# Reading a nanobody interface on gamma-soluble NSF attachment protein

The target is gamma-soluble NSF attachment protein from Rhabditida, a name inferred by orthology to a human protein; the sequence may be one domain of it.

Target sequence: MQEPGRVCQLTTALVLVQLARGDSVAAMKSFQNSFRCEGFEHSEEARTCNALISTFESGDNKAFQEVLQRPILRTMDNEYLRLMKKLKVEDELKSSEHVGGGAEFVNQEGEEEDEDEDLK

Starting nanobody, with residues numbered sequentially along each chain: QVQLQESGGGLVQAGGSLRLSCAASGGTSIINSMGWFRQAPGKEREFVAASIRIGGYTYYADSVRGRFTISRDNAKNTVYLEMNSLKPEDTAVYYCAASSFLLLSERSGSFTDFWGQGTQVTVSS

The two are predicted to dock like this:
Amino acid sequence: MQEPGRVCQLTTALVLVQLARGDSVAAMKSFQNSFRCEGFEHSEEARTCNALISTFESGDNKAFQEVLQRPILRTMDNEYLRLMKKLKVEDELKSSEHVGGGAEFVNQEGEEEDEDEDLK
Amino acid sequence: QVQLQESGGGLVQAGGSLRLSCAASGGTSIINSMGWFRQAPGKEREFVAASIRIGGYTYYADSVRGRFTISRDNAKNTVYLEMNSLKPEDTAVYYCAASSFLLLSERSGSFTDFWGQGTQVTVSS
Repeated sequence: MQEPGRVCQLTTALVLVQLARGDSVAAMKSFQNSFRCEGFEHSEEARTCNALISTFESGDNKAFQEVLQRPILRTMDNEYLRLMKKLKVEDELKSSEHVGGGAEFVNQEGEEEDEDEDLK
Repeated sequence: QVQLQESGGGLVQAGGSLRLSCAASGGTSIINSMGWFRQAPGKEREFVAASIRIGGYTYYADSVRGRFTISRDNAKNTVYLEMNSLKPEDTAVYYCAASSFLLLSERSGSFTDFWGQGTQVTVSS
């Protein structure tokens, strides 16, 4: 069993990387898996990861950016601080409507055209 | 305050099916996970199934996997538990649970913020 502090740091880093790839499902699974470690469930990192994943998935970049400003994330290594500066939630309100079947536009049409999300 | 109300319990023969419902009301925007636990007389409460708001992700206790299906109506803040191929060992009080976390903890109370009053499911042999 890894110590809670190390699990908290590894989980946070992993979640950020997975969200940077746009894979919120993977981020959620990594987050959930960390609960096998005693003490993670009570950590501020767990609450922060929960907020990161949920705001990312809701598409609320303003709320997401507010979570990224939490002090606990400010203590991470420089590589993750640089990643966080580039990290944003895509704002579907600015994208042109893609002709998507059923559930989602990015499936076979796959064309994501909105590159100006960084202005939130 | 969030309130949870279960329904759909009852008596059913082994091999039968039941559908449980749980409607959440009051301040429900903070809910990220909903699901079910159960408690048989003289036993500890155990996890059954969870539905996570993100992506419709679901997961189950091993004892019910393949027989039970959890689903969620986000517009109504309601989860359903479709129970098929019921066995006498499924007899229990079923409790609806909800949490602000993207996880329902197997340990009761750790991440379960809200509990329903429970509904009895009895499976006769």

Every structure and outcome below is computed by a prediction model, not measured, and may not reflect real binding.

## CDR2 and CDR3 at the helices

Step 1 pairs two mutations in the binder, I52M/F111Y. I52 sits in CDR2, one of the nanobody's three binding loops, and packs against the target's M28. F111 lies late in CDR3, the longest of those loops, against the target's F35 and E41. Both swaps are modest: isoleucine to the more flexible methionine, and phenylalanine to tyrosine, which adds a hydroxyl. If we introduce both into the starting design, should we expect the binder to improve?

Result: No, expect a steep decline. The model no longer settles on a reliable pose, so there are no new contacts to read. The added polarity at 111 may be poorly tolerated beside F35, but the pair cannot be separated. The starting design remains the running best.

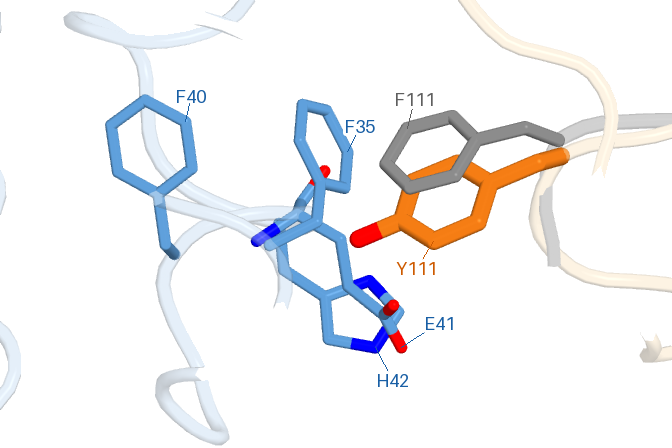
Close-up of F111Y laid onto the earlier design's pose, with the old side chain gray, the new one orange and the target's F35, F40, E41 and H42 blue. In every panel, a dashed line is a polar contact in that particular model; the text goes by what most predictions agree on, which may be fewer bonds.

Step 2 changes one residue, S100I, near the start of the part of CDR3 that meets the target. S100 hydrogen-bonds to the target's N50 through its backbone, not its side chain. The mutation replaces a small polar side chain with a bulky, greasy one. Give me a call on S100I: keep, cut, or indifferent?

Result: Cut; predicted binding worsens greatly. Again the model finds no dependable pose, so the fate of the N50 bond is unknown. A plausible inference is that the extra bulk does not suit this spot. The running best is unchanged.

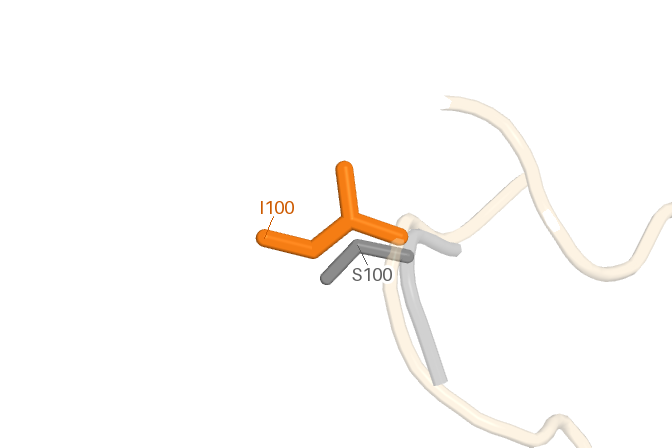
Close-up of S100I laid onto the earlier design's pose, with no target residue near enough to be drawn.

Step 3 combines G55R/L103Y. G55, in CDR2, has no side chain to offer and only grazes the target's E57. L103, in CDR3, packs against the target's Q32 and F35. One mutation brings a long, positively charged side chain; the other trades an aliphatic group for an aromatic one. Answer with up, down, or flat: how does this variant affect binding?

Result: Up, by the model's estimate. R55 now forms a salt bridge with E57, while Y103 keeps the same two neighbors, Q32 and F35. The new pairing of opposite charges is the likelier source of the gain, though the two mutations were not tested apart. Both are carried forward in the new running best.

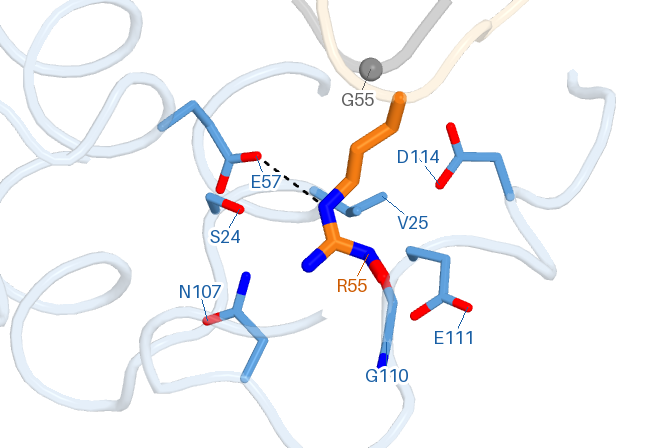
Close-up of G55R with the target's S24, V25, E57, N107, G110, E111 and D114.

Step 4 tries F101W/Y103I, both in CDR3. F101 rests among the target's F31, F35, A46, R47 and N50, making it the broadest contact in the loop. Y103 touches Q32 and F35. Here one aromatic grows larger, and the other gives way to a branched aliphatic. Would this variant bind the target less well than the running best?

Result: No, it is expected to bind better. W101 and I103 keep the same target neighbors as the residues they replace. Elsewhere, the binder's I54 gains packing on S24 and V25, and R55 adds a backbone hydrogen bond to E57. Tryptophan's larger aromatic surface may suit this mostly greasy site, but the credit stays shared. Both mutations join the running best.

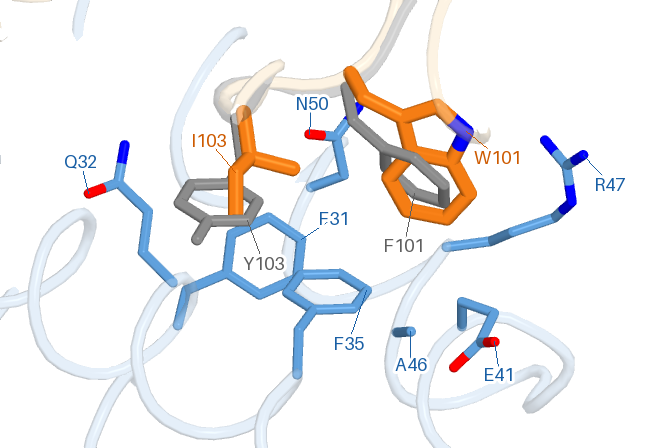
Close-up of F101W and Y103I with the target's F31, Q32, F35, E41, A46, R47 and N50.

Step 5 pairs L102V/E106F, also in CDR3. L102 packs on the target's F31, N50 and I53, and its backbone hydrogen-bonds to Q32 and N50. E106 has no lasting contact. If we shorten the first side chain and make the second large and greasy, should we expect improvement?

Result: No, expect a large decline. The pose shifts. V102 packs on F31, I53 and S54 and keeps the backbone bond to N50, but loses the one to Q32. F106 finds L119, while R55 no longer packs on E57. Valine's smaller side chain may fill the site less well, though F106 could share the blame. The running best stands.

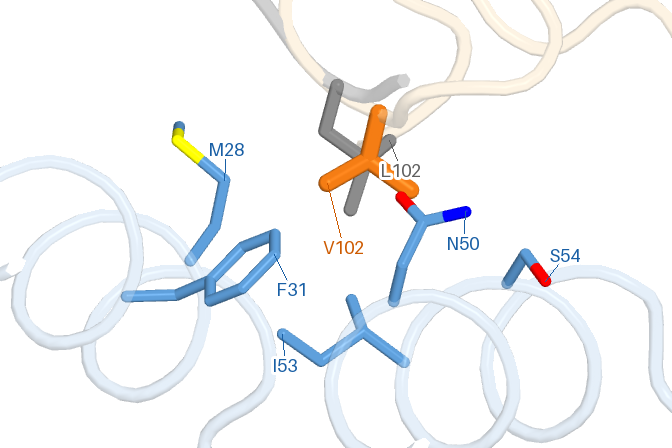
Close-up of L102V, with the old binder laid onto the new pose, and the target's M28, F31, N50, I53 and S54.

## The CDR2 tip and its neighbors

Step 6 tests I54L/G56N in CDR2. I54 packs on the target's S24, V25, M28, I53 and E57; G56 has no steady contact. Leucine is the same size as isoleucine but branches differently, and asparagine adds a polar side chain. Give me a call: keep, cut, or indifferent?

Result: Cut; binding is predicted to worsen. L54 holds on to S24, V25, M28 and E57 but drops I53. N56 still touches nothing steadily, and R55 loses its backbone bond to E57. Isoleucine's shape may simply fit better here, though N56 could contribute. The running best is kept.

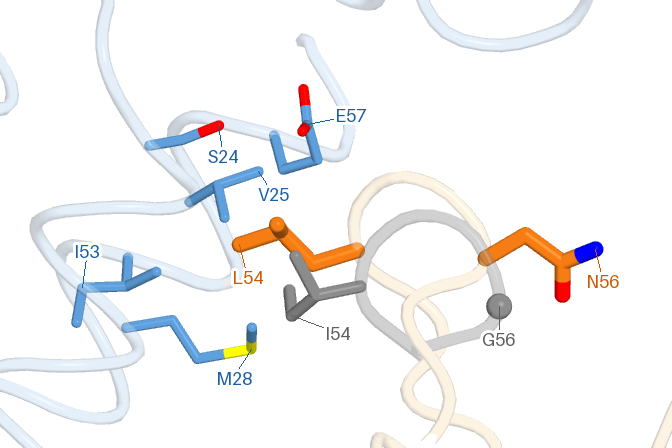
Close-up of I54L and G56N with the target's S24, V25, M28, I53 and E57.

Step 7 is R55G/L102P. R55 packs on the target's V25 and E57, and joins E57 through both a salt bridge and a backbone hydrogen bond. L102 packs on F31, N50 and I53, with backbone bonds to Q32 and N50. Glycine removes a charged side chain; proline puts a rigid residue in CDR3. Up, down, or flat?

Result: Down, and far down, in the prediction. G55 has no steady contact. P102 packs on M28 and F31 and retains only the backbone bond to Q32. The pose shifts, and the binder's N32 picks up a hydrogen bond to S54. Losing the charge pair with E57 is one likely cost, the altered CDR3 another. Neither mutation is adopted.

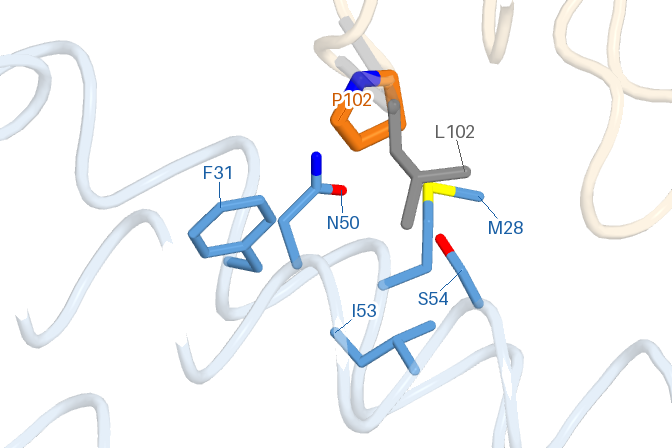
Close-up of L102P with the target's M28, F31, N50, I53 and S54.

Step 8 joins T58K/W101N. T58, in CDR2, has no steady contact. W101, in CDR3, packs on the target's F31, F35, A46, R47 and N50. The first mutation adds positive charge; the second swaps a large aromatic for a small polar group. Would this variant bind less well than the running best?

Result: Yes, much less well, the model expects. N101 keeps only N50, by packing and a hydrogen bond. K58 merely grazes G110, E111, D114 and E115. In the shifted pose, I103 reaches F31 and F111 reaches F31 and A46, but I52 loses M28 and I54 loses S24 and V25. One polar bond probably cannot replace tryptophan's broad greasy contact. The running best holds.

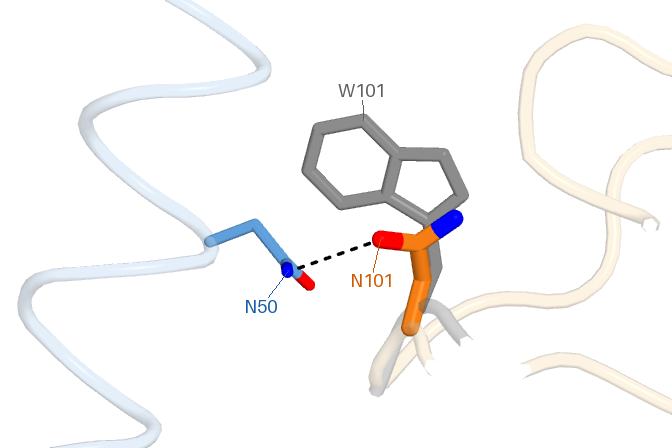
Close-up of W101N, with the old binder laid onto the new pose, and the target's N50.

Step 9 brings in CDR1 with N32L, alongside G56P in CDR2. N32 brushes the target's N50 and S54; G56 has no steady contact. The pair offers a greasier side chain at one site and a stiffer backbone at the other. Should we expect the binder to improve?

Result: No, a large decline is expected. L32 does pack on S54, and P56 touches nothing steadily. The pose moves, however, costing I54 its packing on S24 and V25, and R55 its packing on V25. Proline's rigidity may disturb CDR2, but the pair leaves that unproven. The running best is unchanged.

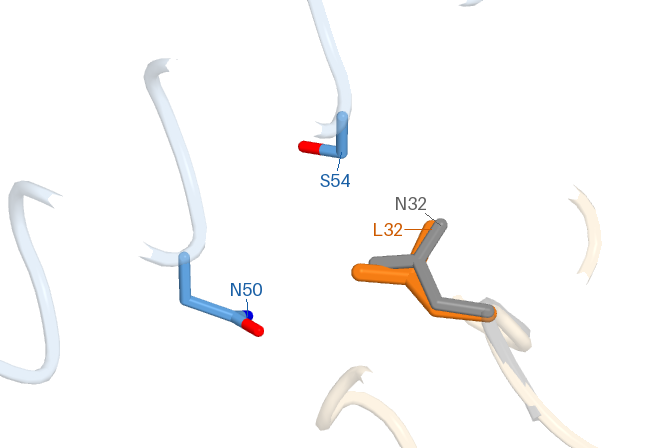
Close-up of N32L with the target's N50 and S54.

Step 10 places I54L/R55G side by side in CDR2. I54 covers the target's S24, V25, M28, I53 and E57. R55 packs on V25 and E57 and holds E57 by its salt bridge and backbone bond. Keep, cut, or indifferent?

Result: Cut; a large loss of binding is predicted. L54 packs on S24, M28 and E57 but misses V25 and I53, while G55 has no steady contact. Y57 gains packing on V25. The missing positive charge opposite E57 is a likely part of the cost, along with the poorer packing at 54. The running best stays.

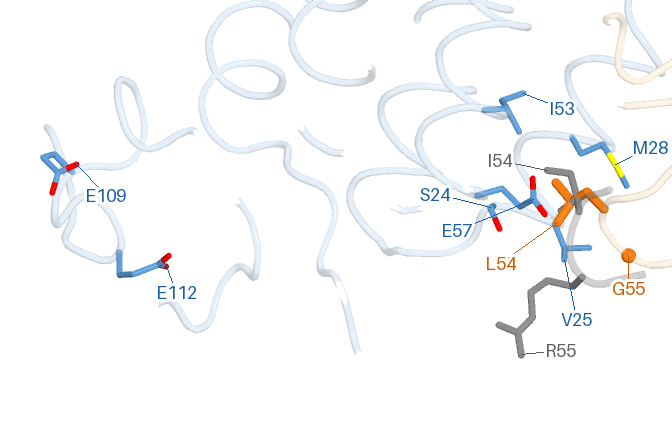
Close-up of I54L and R55G with the target's S24, V25, M28, I53, E57, E109 and E112.

Step 11 tries G56Y/Y59F, again in CDR2. G56 makes no steady contact, and Y59 only grazes the target's Q32. One mutation adds a large aromatic; the other removes a hydroxyl. Up, down, or flat?

Result: Down, by a wide margin, in the model's view. Y56 still finds no steady partner, and F59 still only grazes Q32. The pose shifts: I54 loses S24 and V25, and R55 loses its backbone bond to E57. Bulk at 56 may be the disturbance, but the direct contacts do not settle it. Neither change is carried forward.

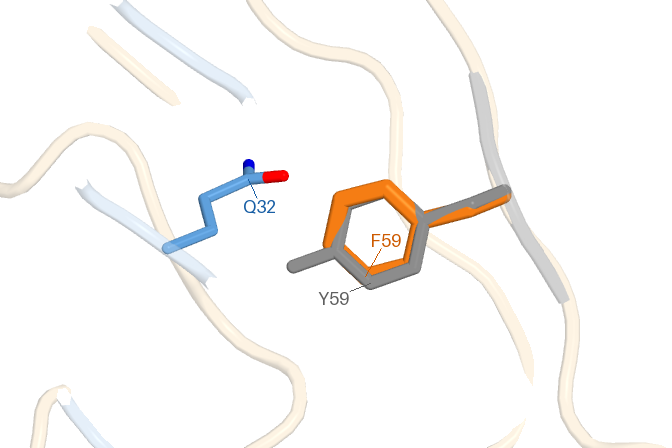
Close-up of Y59F, with the old binder laid onto the new pose, and the target's Q32.

Step 12 pairs I52L/R55K. I52 packs on the target's M28; R55 packs on V25 and E57, with a salt bridge and a backbone bond to E57. Both swaps look conservative, and lysine even keeps the positive charge. Would this variant bind less well than the running best?

Result: Yes, less well, according to the prediction. L52 still packs on M28, but K55 keeps only V25, and every listed link to E57 is gone as the pose shifts. Positive charge alone seems not to be enough at 55, although L52 may also matter. The running best remains.

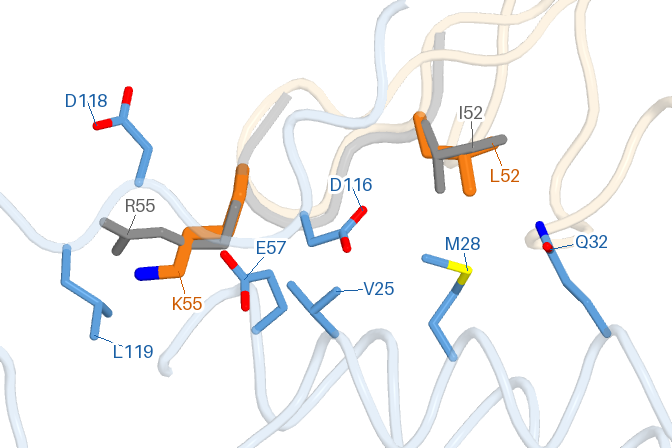
Close-up of I52L and R55K, with the old binder laid onto the new pose, and the target's V25, M28, Q32, E57, D116, D118 and L119.

## The CDR3 core and its far end

Step 13 tests W101E/R107N. W101 packs on the target's F31, F35, A46, R47 and N50; R107 has no steady contact. The target's R47 could, in principle, welcome a negative charge. Should we expect improvement?

Result: No, expect a sharp decline. E101 does form a salt bridge with R47 and a hydrogen bond to N50, and N107 bonds to the backbone of F35. In the shifted pose, R55 packs on M28, Y57 hydrogen-bonds to Q32 and Y59 packs on Q32. But I52 loses M28, and I54 loses S24 and V25. The new polar links probably do not repay the lost aromatic packing. The running best stands.

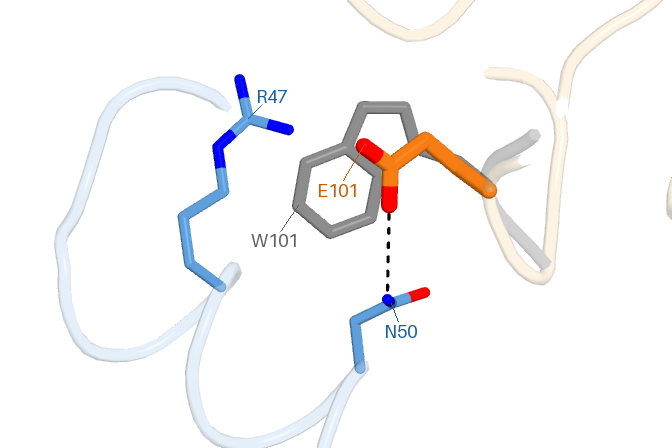
Close-up of W101E, with the old binder laid onto the new pose, and the target's R47 and N50.

Step 14 isolates one mutation, L102N. L102 packs on the target's F31, N50 and I53, with backbone bonds to Q32 and N50. Asparagine is polar where leucine is greasy. Keep, cut, or indifferent?

Result: Cut; predicted binding drops steeply. N102 keeps both backbone bonds and adds hydrogen bonds to N50 and S54, yet its packing on F31, N50 and I53 disappears. The pose shifts, and R55 loses its backbone bond to E57. Greasy contact seems to matter more here than extra polar bonds. The running best is kept.

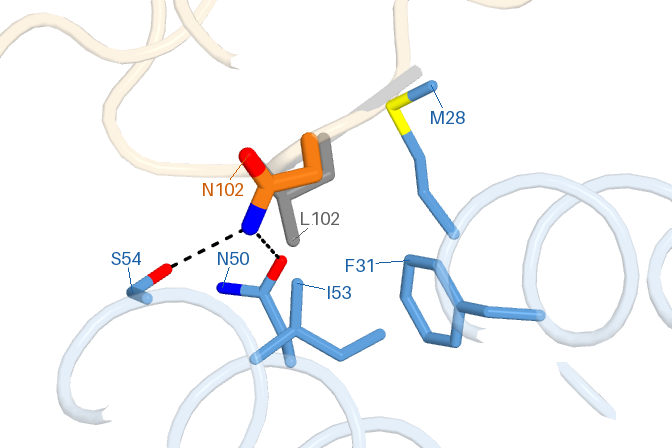
Close-up of L102N with the target's M28, F31, N50, I53 and S54.

Step 15 is R107K, also alone. R107 has no steady contact with the target, and the mutation preserves its positive charge. Up, down, or flat?

Result: Flat, as far as the model can tell. K107 has no steady contact either, which fits a conservative swap away from the interface. The running best keeps R107.

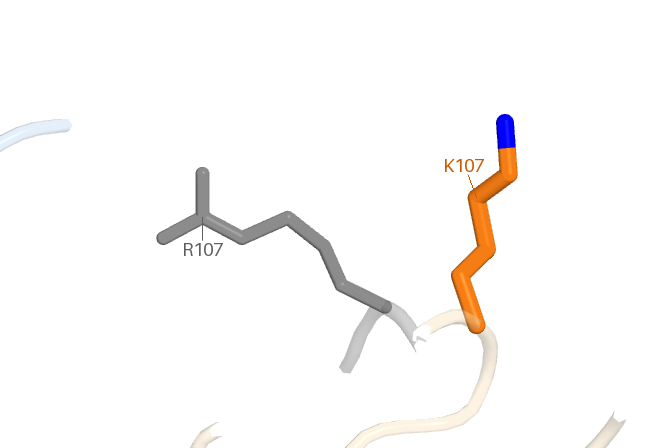
Close-up of R107K, with the old binder laid onto the new pose and no target residue near enough to be drawn.

Step 16 returns to F111 with F111L alone. F111 packs on the target's F35 and E41, and leucine is smaller and not aromatic. Would this variant bind less well than the running best?

Result: No, it is expected to bind better. L111 packs on the same two residues, so the contacts do not explain the gain; a more compact greasy side chain may simply suit this edge. F111L enters the running best.

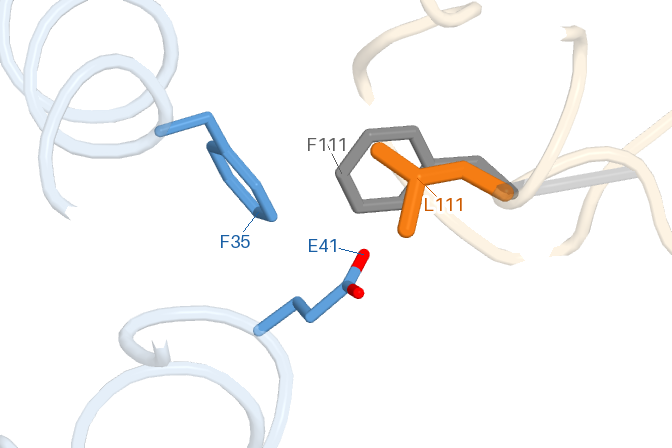
Close-up of F111L with the target's F35 and E41.

## The whole interface

The overall best design is the one from step 16, carrying G55R/F101W/L103I/F111L relative to the start. It is predicted to be far better than the starting design.

Final nanobody sequence: QVQLQESGGGLVQAGGSLRLSCAASGGTSIINSMGWFRQAPGKEREFVAASIRIRGYTYYADSVRGRFTISRDNAKNTVYLEMNSLKPEDTAVYYCAASSWLILSERSGSLTDFWGQGTQVTVSS

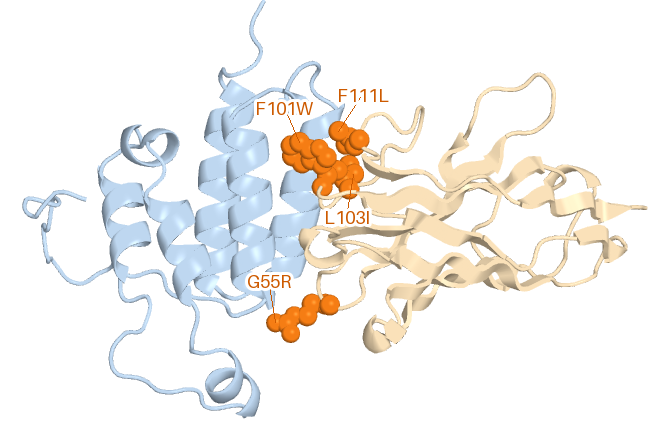
The whole final complex, with the target pale blue, the binder pale orange and the side chains that differ from the start shown as orange spheres.

What does this target want from a binder? The predictions favor a greasy CDR3 core. At 101, a large aromatic spans F31, F35, A46, R47 and N50; the variants with asparagine or glutamate there fare far worse, even with new polar bonds. At 102, leucine is favored: asparagine alone is costly, and valine and proline both appear in poor pairs. Isoleucine at 103 works against Q32 and F35, while leucine at 111 improves on phenylalanine beside F35 and E41.

In CDR2, arginine at 55 is favored opposite E57. Glycine and lysine both appear in weaker variants, though always with a second mutation. Isoleucine at 52 and 54 is the safer choice for packing around M28, again with evidence only from pairs. Serine at 100 is best left alone, since isoleucine there is predicted to be very harmful. Glycine at 56 also looks worth keeping: asparagine, proline and tyrosine all came in losing pairs, without proof that any was the cause.

The broader caution is to avoid trading greasy contact for a few polar bonds in the CDR3 core, and to avoid judging a mutation by its own contacts alone, because a shifted pose can cost packing elsewhere.